# Substitutions in a nanobody against an LmbE family protein

A glutamate sits on a helix of an LmbE family protein from Paraburkholderia, offering its charged side chain for hydrogen bonds beside a largely hydrophobic patch. This protein is our target, and the binder is a nanobody. Every structure and binding outcome here is computed rather than measured.

Target sequence: MESNQRLLVISPHLDDAVLSCGLLLAAHPGTVVCTVFTAPPAENITTDWDRAAGFADAFEAMRTRQAEDREALGLLSALPVHLLFRDAQYHASPGADELMTALSQIVAHAKPTRVLMPLGLFHSDHVMVANACLALMRRQPATRFIAYEDVPYRRMSGVVQERLCDLAKRGYAADAPHALDVPGTTQHERMKRAALDAYRSQLRAFGPEGQASLFSPERYWQLGRDESSRHPQSA

Starting nanobody: QLQLVESGGGLVQAGGSMRLSCAASRNIGGYVMGWHRQAPGKQRELVAKILDGNTRYADSVKGRFTISRDNTKNTVYLQMNSLKVEDTAVYYCAAFHIFSSKEYWGQGTQVTVSS

A model of the two together, with the target as the first chain:
Amino acid sequence: MESNQRLLVISPHLDDAVLSCGLLLAAHPGTVVCTVFTAPPAENITTDWDRAAGFADAFEAMRTRQAEDREALGLLSALPVHLLFRDAQYHASPGADELMTALSQIVAHAKPTRVLMPLGLFHSDHVMVANACLALMRRQPATRFIAYEDVPYRRMSGVVQERLCDLAKRGYAADAPHALDVPGTTQHERMKRAALDAYRSQLRAFGPEGQASLFSPERYWQLGRDESSRHPQSA
Amino acid sequence: QLQLVESGGGLVQAGGSMRLSCAASRNIGGYVMGWHRQAPGKQRELVAKILDGNTRYADSVKGRFTISRDNTKNTVYLQMNSLKVEDTAVYYCAAFHIFSSKEYWGQGTQVTVSS
């Protein structure tokens, strides 16, 4: 990463960027982190996840989670942007075009050389954001798109391989796993840990077993368009 | 640790319906809950899994089986409709915590579909 690298990280929920990219963020102060699903529902409801996180209702949940995210990203010197879409638990998911339009505006403002997006593992919100980022990639040929493995789901048997196969069927190549050249210094590890600890409500929802497993290696895939089947390259 | 106990299995006529239940010994928040099955002489295979409202199904059961959960009862259900003889198997409840590789399994319940 040389002096001209500007990173934009796209996060489905208020915690995902730090869970999956916290070392990268610690190594790149000033990175913009755009979180998609940050809005409360129109009517105040109680969901199972919000209850597990210790909240009485969705309004309390989203207000508190937004504040936790600002605190966590502040500890990493990252710049939060909240898009105010509603996640799947609130039953008012955005349309694909609406989401892609909002992400396109963030890209136009931040002018990144690299966009970090979820690979899109298992959870419908993660898949939706990843697919919107793939659509955006088609319209941003000068920008590199890199997928991070979604830490909460990447250990589920077969999930990464199934997603990679789905990407290939959609005409996208994902190059073999490579770490971004981000040396994991002891200081960066402490910064990621401190930022993760700021998501107190999500730590409650994850429980002790989840908390013991939060700090896992970050893994990234370089994305591209698969042109081989449409434009044969013979000698 | 987390204990899982299946119930609701038994004998059913082809075309019939059956509901399996899986009671967990404690709160199942943060776990991907699922059903697997193992027919005689075959490897155990995924049938369905659920985290929150996100579900996935094996192709062989899509449209016929429905997984659901009731977190107030720490219970997961598998509603099986339009049962076929090839659905005959031992059905296992499983829990996988979303961050760890640790898995918890029930003892299994036999489902037998007669023609």
């Amino acid at each position: 990463m040389e002096s001209n690298q500007r990173l934009l990280v796209i996060s489905p929920h208020l915690d995902d960027a730090v869970l999956s990219c916290g070392l990268l963020l610690a190594a790149h102060p000033g990175t913009v982190v755009c979180t998609v699903f940050t809005a409360p529902p129109a009517e105040n409801i109680t969901t199972d996840w919000d209850r597990a996180a210790g909240f009485a209702d969705a309004f309390e949940a989203m207000r508190t989670r937004q504040a936790e995210d600002r605190e966590a990203l502040g500890l990493l010197s990252a710049l939060p942007v909240h898009l105010l879409f509603r996640d799947a638990q609130y039953h008012a998911s955005p349309g694909a075009d609406e989401l892609m339009t909002a992400l396109s505006q963030i890209v136009a403002h931040a002018k990144p050389t690299r966009v970090l997006m979820p690979l899109g593992l298992f959870h419908s919100d993660h898949v939706m954001v990843a697919n919107a980022c793939l659509a955006l990639m088609r319209r941003q040929p000068a920008t590199r798109f890199i997928a991070y493995e979604d830490v909460p789901y990447r250990r589920m048997s077969g999930v990464v391989q199934e997603r990679l196969c789905d990407l290939a069927k959609r005409g996208y190549a994902a190059d073999a796993p490579h770490a971004l050249d981000v040396p994991g210094t002891t200081q960066h590890e402490r910064m990621k840990r401190a930022a993760l600890d700021a998501y107190r409500s999500q730590l409650r929802a994850f429980g002790p077993e989840g908390q013991a497993s939060l700090f896992s290696p970050e893994r990234y895939w370089q994305l591209g368009r698969d042109e081989s089947s449409r434009h044969p390259q013979s000698a | 640790q987390l204990q899982l106990v299946e119930s609701g299995g038994g004998l059913v006529q082809a075309g019939g319906s059956m509901r399996l239940s899986c009671a967990a010994s404690r709160n199942i928040g943060g776990y991907v809950m699922g059903w697997h099955r193992q027919a005689p002489g075959k490897q155990r295979e995924l049938v369905a899994k659920i985290l929150d409202g996100n579900t996935r199904y094996a192709d062989s059961v899509k449209g016929r089986f429905t997984i659901s959960r009731d977190n107030t009862k720490n219970t997961v259900y598998l509603q099986m409709n339009s049962l076929k003889v090839e659905d005959t198997a031992v059905y296992y409840c499983a829990a996988f915590h979303i961050f760890s590789s640790k898995e918890y399994w029930g003892q299994g319940t036999q489902v037998t579909v007669s023609s």

Numbering is sequential along each chain, with no antibody scheme, and the glutamate is target Glu209. The nanobody's binding loops are CDR1, CDR2 and CDR3. Each round is compared with the parent, the best design so far.

## Round 1: Phe96→Asp

The way I see it, Phe96→Asp is a predicted loss for binding. In the parent, this CDR3 ring rests against target Arg155 and Met156. With aspartate, the binder has no reliable placement. A charge that might suit arginine seems a poor trade for a broad nonpolar surface.

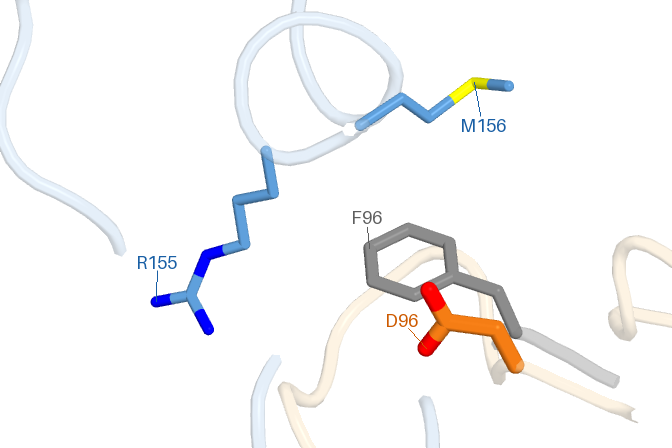
Phe96→Asp near target Arg155 and Met156, with the old side chain gray, the new one orange and target residues blue. Each close-up shows one of several predicted models, with close polar atoms joined by dashes; the text goes by what most predictions agree on, which may be fewer bonds.

## Round 2: Asn54→Trp

On this prediction, Asn54→Trp would make binding weaker. The CDR2 asparagine lies against target Phe122 and His123 and hydrogen-bonds to Ser124, including its backbone. The variant gives no trustworthy complex, perhaps because a rigid indole is too bulky here.

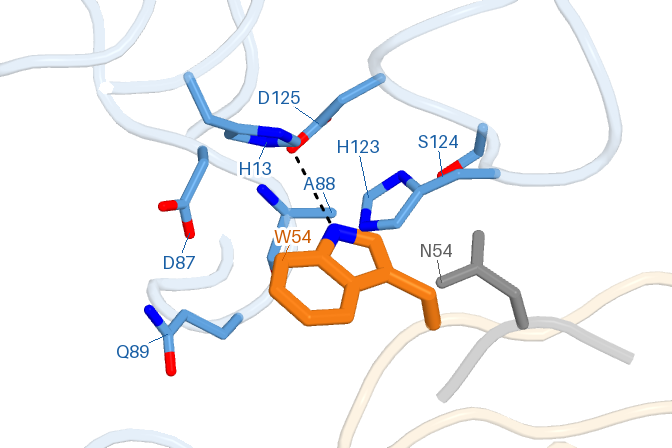
Asn54→Trp, with target residues including His123, Ser124 and Asp125.

## Round 3: Gly30→Trp

Gly30→Trp probably leaves the modelled binder holding the target less tightly. The CDR1 glycine only grazes target Trp49 and Ala205. Tryptophan may need more room than this spot offers, though the variant's placement is too uncertain to tell.

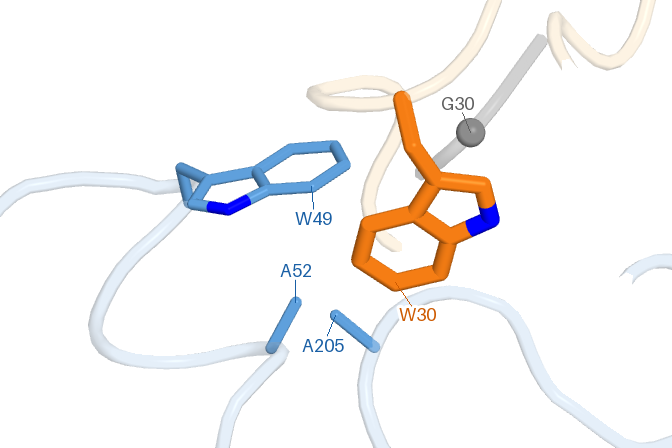
Gly30→Trp near target Trp49, Ala52 and Ala205.

## Round 4: Phe99→His

Phe99→His makes the binder bind about the same, by prediction. The CDR3 phenylalanine sits among target Leu19, Val151, Pro152, Phe206, Gly210, Ser213 and Leu214. Histidine keeps all but Val151 and Ser213, while binder His97 loses its hydrogen bond to the target's Gly210 backbone. The smaller, more polar ring appears to serve similarly, and the starting design remains the parent.

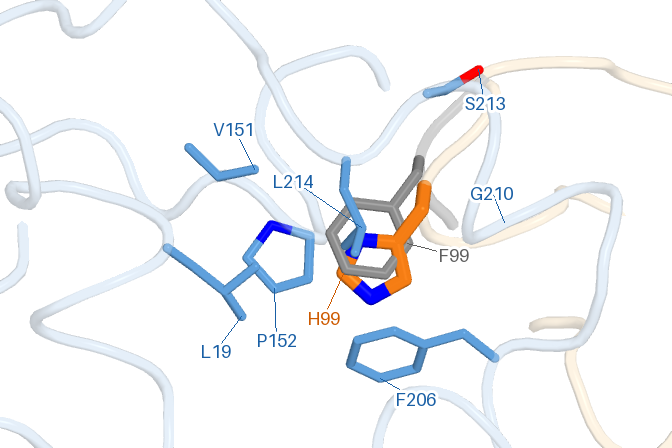
Phe99→His, with target residues including Leu19, Pro152, Phe206 and Leu214.

## Round 5: Phe99→Leu

Now, when it comes to Phe99→Leu, predicted binding gets much better. Of the ring's target partners, leucine keeps only Phe206, Gly210 and Leu214. Next door, however, binder Ser100 settles against target Glu209, and binder Ser101 against target Arg155. Removing the ring may let the whole loop sit more comfortably. Leu99 is carried forward.

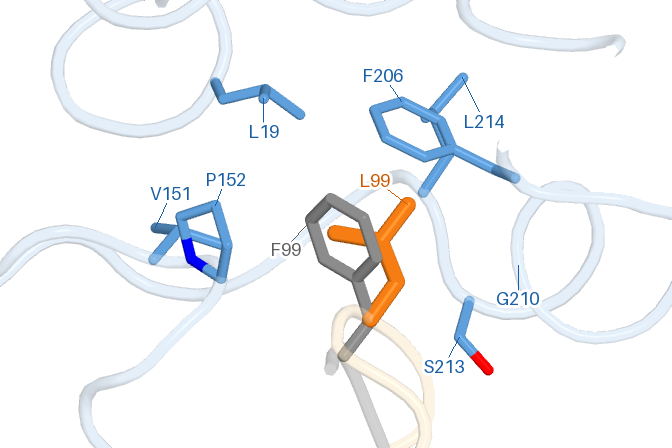
Phe99→Leu, with target residues including Phe206, Gly210 and Leu214.

## Round 6: Ser100→Tyr

As I read the prediction, Ser100→Tyr is a large loss for binding. The CDR3 serine nestles against target Glu209 and hydrogen-bonds to it. Tyrosine also has a hydroxyl, but carries it much farther out on a ring that may not fit. No dependable binding arrangement emerges.

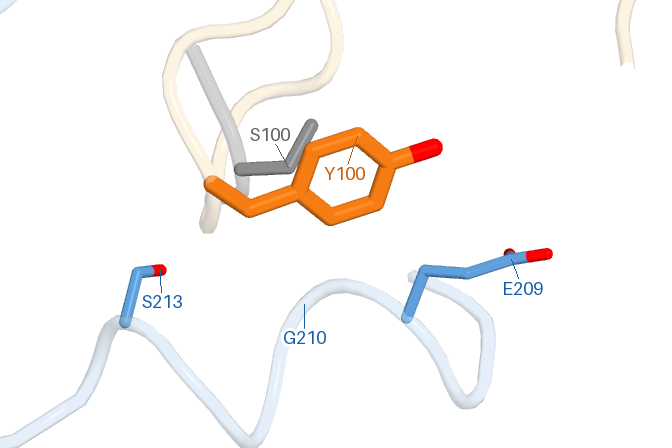
Ser100→Tyr near target Glu209, Gly210 and Ser213.

## Round 7: Gly30→Pro

On this prediction, Gly30→Pro would make binding stronger. Where glycine only brushes target Ala205, proline leans on Phe206. Binder Asn71, in the framework, gains a hydrogen bond to target Asp48, while binder Asp52 and Leu99 ease away from target Trp49 and Leu214, respectively. Proline is far more compact than tryptophan and may both fill a small gap and stiffen CDR1. Pro30 joins the parent.

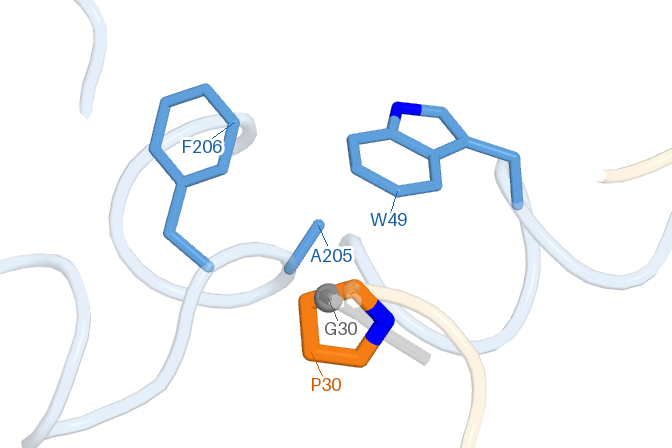
Gly30→Pro near target Trp49, Ala205 and Phe206.

## Round 8: Ile98→Tyr

Ile98→Tyr is expected to leave the binder holding on far less tightly. The CDR3 isoleucine meets target Pro152, Tyr153 and Phe206, and tyrosine gives up Phe206. This hydrophobic spot seems to suit a short, branched side chain better than a long ring with a polar tip.

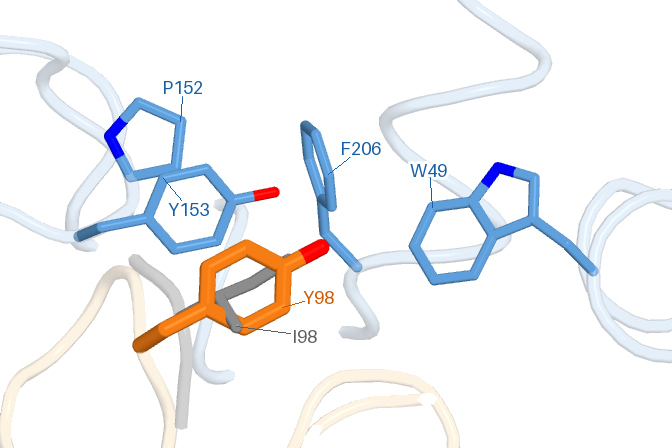
Ile98→Tyr near target Trp49, Pro152, Tyr153 and Phe206.

## Round 9: Leu99→Gln

The note on Leu99→Gln is that it makes little difference to predicted binding. Glutamine keeps target Phe206 and Gly210, trades Pro152 for Leu214 and hydrogen-bonds to the Ser213 backbone. Meanwhile, binder Arg26 loses a salt bridge to target Glu209. The gains and losses may cancel, and leucine stays.

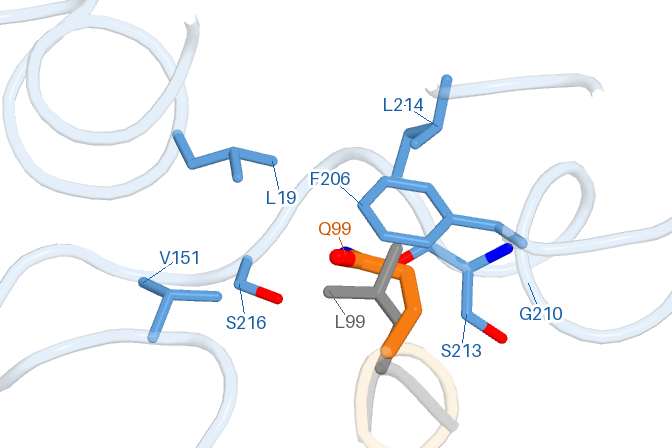
Leu99→Gln, with target residues including Phe206, Gly210, Ser213 and Leu214.

## Round 10: Asp52→Met

When it comes to Asp52→Met, computed binding stays about where it was. The CDR2 aspartate hardly reaches target Trp49, whereas methionine lies against it. Methionine generally pairs well with aromatic rings, but the contact brings no clear benefit here, so the parent keeps Asp52.

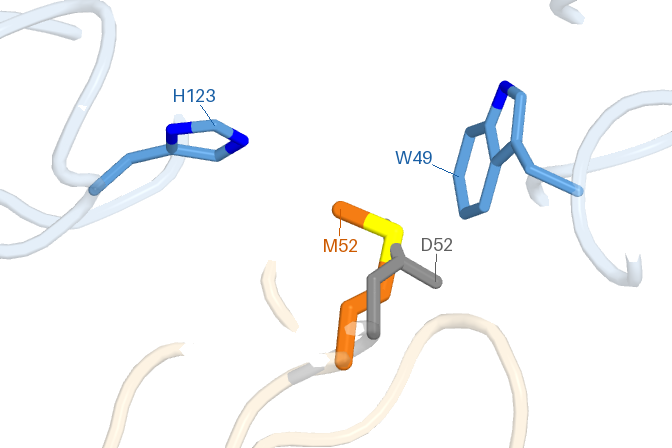
Asp52→Met near target Trp49 and His123.

## Round 11: Tyr104→Arg

To my eye, Tyr104→Arg is a loss for predicted binding. The CDR3 tyrosine rests on target Glu209 and hydrogen-bonds to it. Arginine could in principle form a salt bridge, yet it makes no lasting contact with the target. The ring's firm positioning of its hydroxyl may matter more than opposite charge.

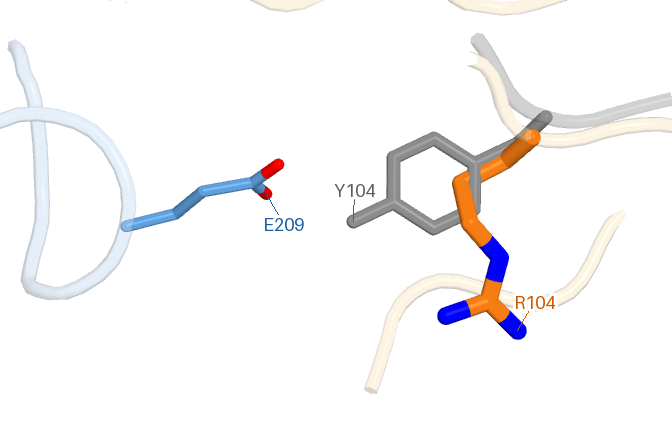
Tyr104→Arg near target Glu209.

## Round 12: Ser100→Arg

On this prediction, Ser100→Arg would make binding much weaker. Arginine lies against target Glu209 and Ser213, and binder Ile98 picks up target Trp49, but serine's hydrogen bond to Glu209 is gone. Together with the tyrosine result, this suggests that the position needs a small hydrogen-bond donor.

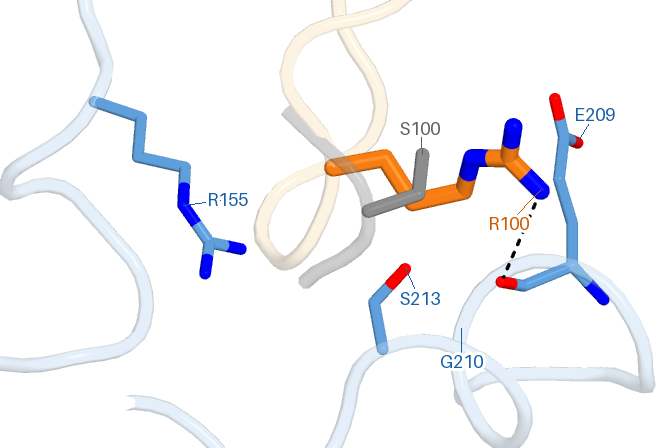
Ser100→Arg near target Arg155, Glu209, Gly210 and Ser213.

## Round 13: Gly29→Ile

Gly29→Ile probably leaves the modelled binder gripping the target more tightly. The CDR1 glycine just skims target Trp49, while isoleucine fits against Asp48, Trp49 and Ala52. The branched hydrocarbon appears to cover unused helical surface without disturbing other contacts. Ile29 is carried forward.

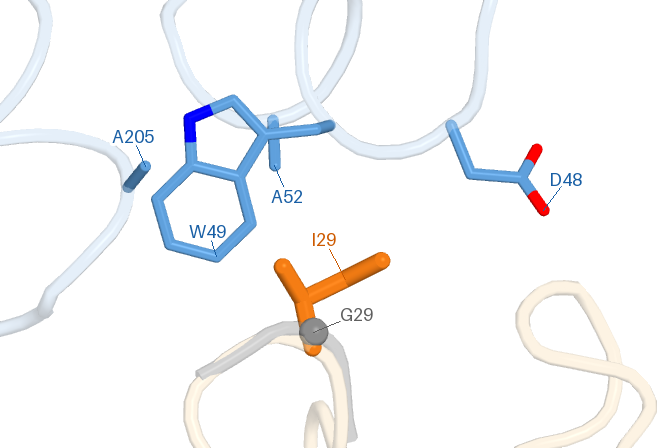
Gly29→Ile near target Asp48, Trp49, Ala52 and Ala205.

## Round 14: Lys49→Met

Lys49→Met makes the binder bind worse, by prediction. Both side chains reach from CDR2 to target Phe122 and Met156, so the differences lie elsewhere. Binder Arg56 swaps a hydrogen bond to the target's Phe122 backbone for a salt bridge with Glu162, and binder Ile98 gains a backbone hydrogen bond with target Tyr153. Binder Asn54 and Phe96 come away from target Phe122 and Arg155, respectively. These mixed shifts do not clearly explain the result.

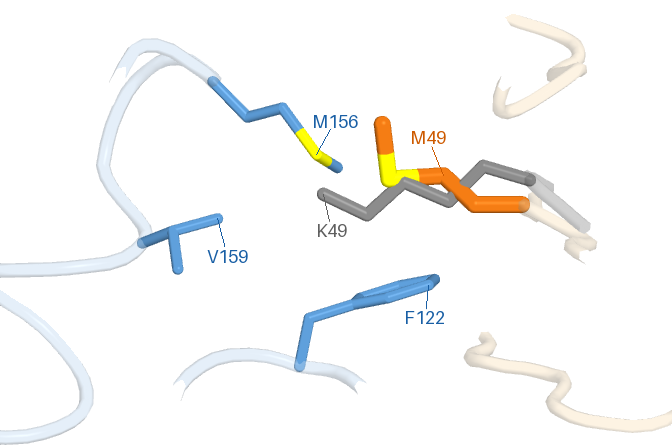
Lys49→Met near target Phe122, Met156 and Val159.

## Round 15: His97→Tyr

Now, with His97→Tyr, predicted binding gets worse. The CDR3 histidine touches target Glu209 and hydrogen-bonds to the backbones of Phe206 and Gly210. Tyrosine lies against these residues but keeps only the bond to Phe206.

Binder Ile98 gains target Trp49, and binder Leu99 gains target Val151 and a backbone hydrogen bond with Pro152. In exchange, binder Pro30 leaves target Phe206, binder Asn54 leaves target Phe122, and binder Tyr31 loses its hydrogen bond to target Glu209. The larger ring may nudge the other loops out of place.

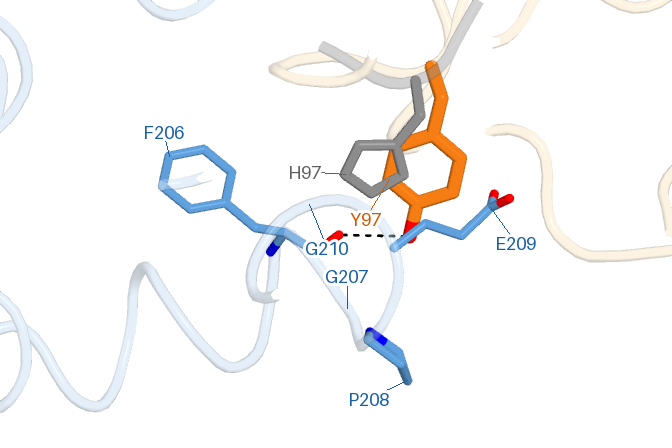
His97→Tyr beside target Phe206 through Gly210.

## Round 16: His97→Phe

The way I see it, His97→Phe is a large predicted loss for binding. Phenylalanine touches target Glu209 and Gly210 but forms neither of histidine's hydrogen bonds. Binder Ile98 and Leu99 make the same gains as with tyrosine, while binder Pro30, Asn54 and Ile98 lose target Phe206, Phe122 and Pro152, respectively. The decline from histidine to tyrosine to phenylalanine suggests that bonding to the target backbone matters here.

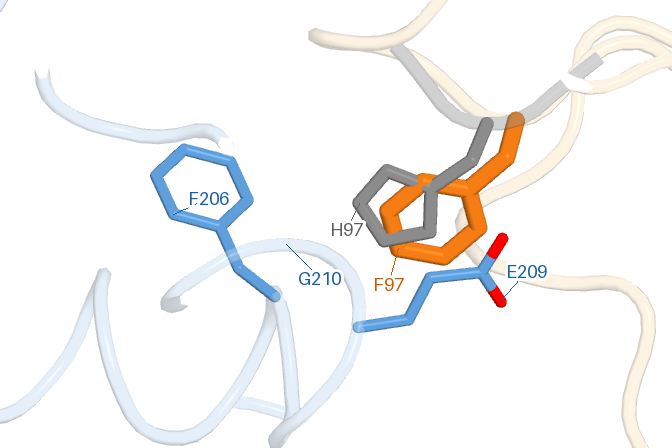
His97→Phe near target Phe206, Glu209 and Gly210.

## Round 17: Asn54→Met

On this prediction, Asn54→Met would leave binding much the same. Methionine gives up the hydrogen bonds to target Ser124 but lies along Phe122, His123 and Ser124. A flexible chain can apparently compensate through packing where bulky tryptophan cannot. The parent keeps Asn54.

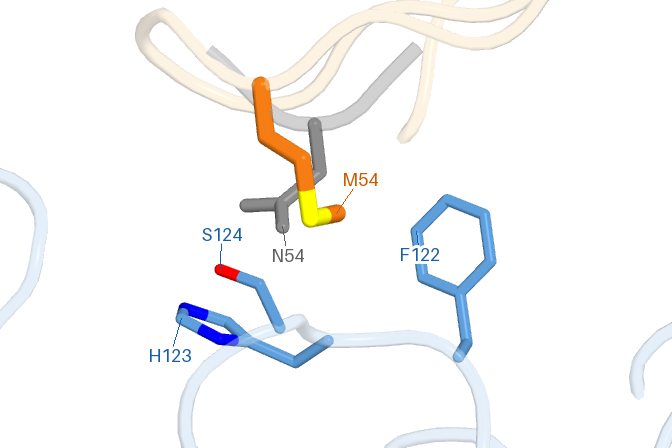
Asn54→Met near target Phe122, His123 and Ser124.

## The final design: Gly29→Ile + Gly30→Pro + Phe99→Leu

The best design overall is the round 13 variant, predicted to bind far better than the start, with a confidently modelled interface.

Final sequence: QLQLVESGGGLVQAGGSMRLSCAASRNIIPYVMGWHRQAPGKQRELVAKILDGNTRYADSVKGRFTISRDNTKNTVYLQMNSLKVEDTAVYYCAAFHILSSKEYWGQGTQVTVSS

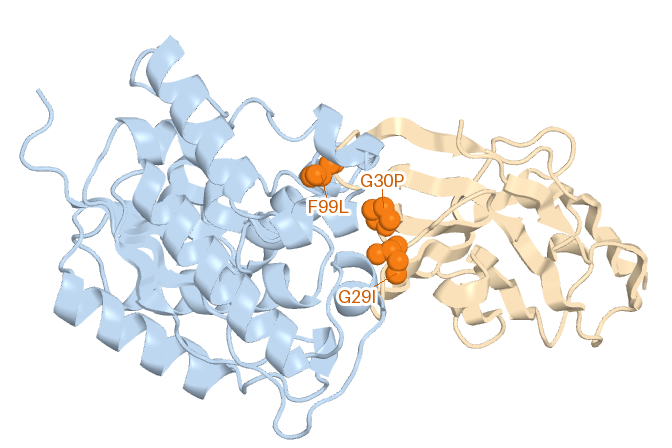
The final complex, with the target pale blue, the binder pale orange and the side chains from Gly29→Ile + Gly30→Pro + Phe99→Leu as orange spheres.

## What this target wants from a binder

Around target Glu209, the predictions favor well-placed hydroxyls: a small serine at binder position 100 and tyrosine at 104. Histidine suits binder position 97, where it bonds to the neighboring target backbone.

On the hydrophobic surface, they favor a matching shape. The binder does best with phenylalanine at 96, isoleucine at 98 and a medium-sized side chain without a ring at 99, either leucine or glutamine. In CDR1, Ile29 covers target Trp49 and compact Pro30 meets target Phe206. In CDR2, lysine is preferred at 49, while 52 and 54 tolerate methionine.

The predictions argue against tryptophan at binder positions 30 and 54, aspartate at 96, larger rings at 97, and tyrosine at 98 or 100. They also disfavor arginine at 100 or 104, however inviting the target's glutamate looks.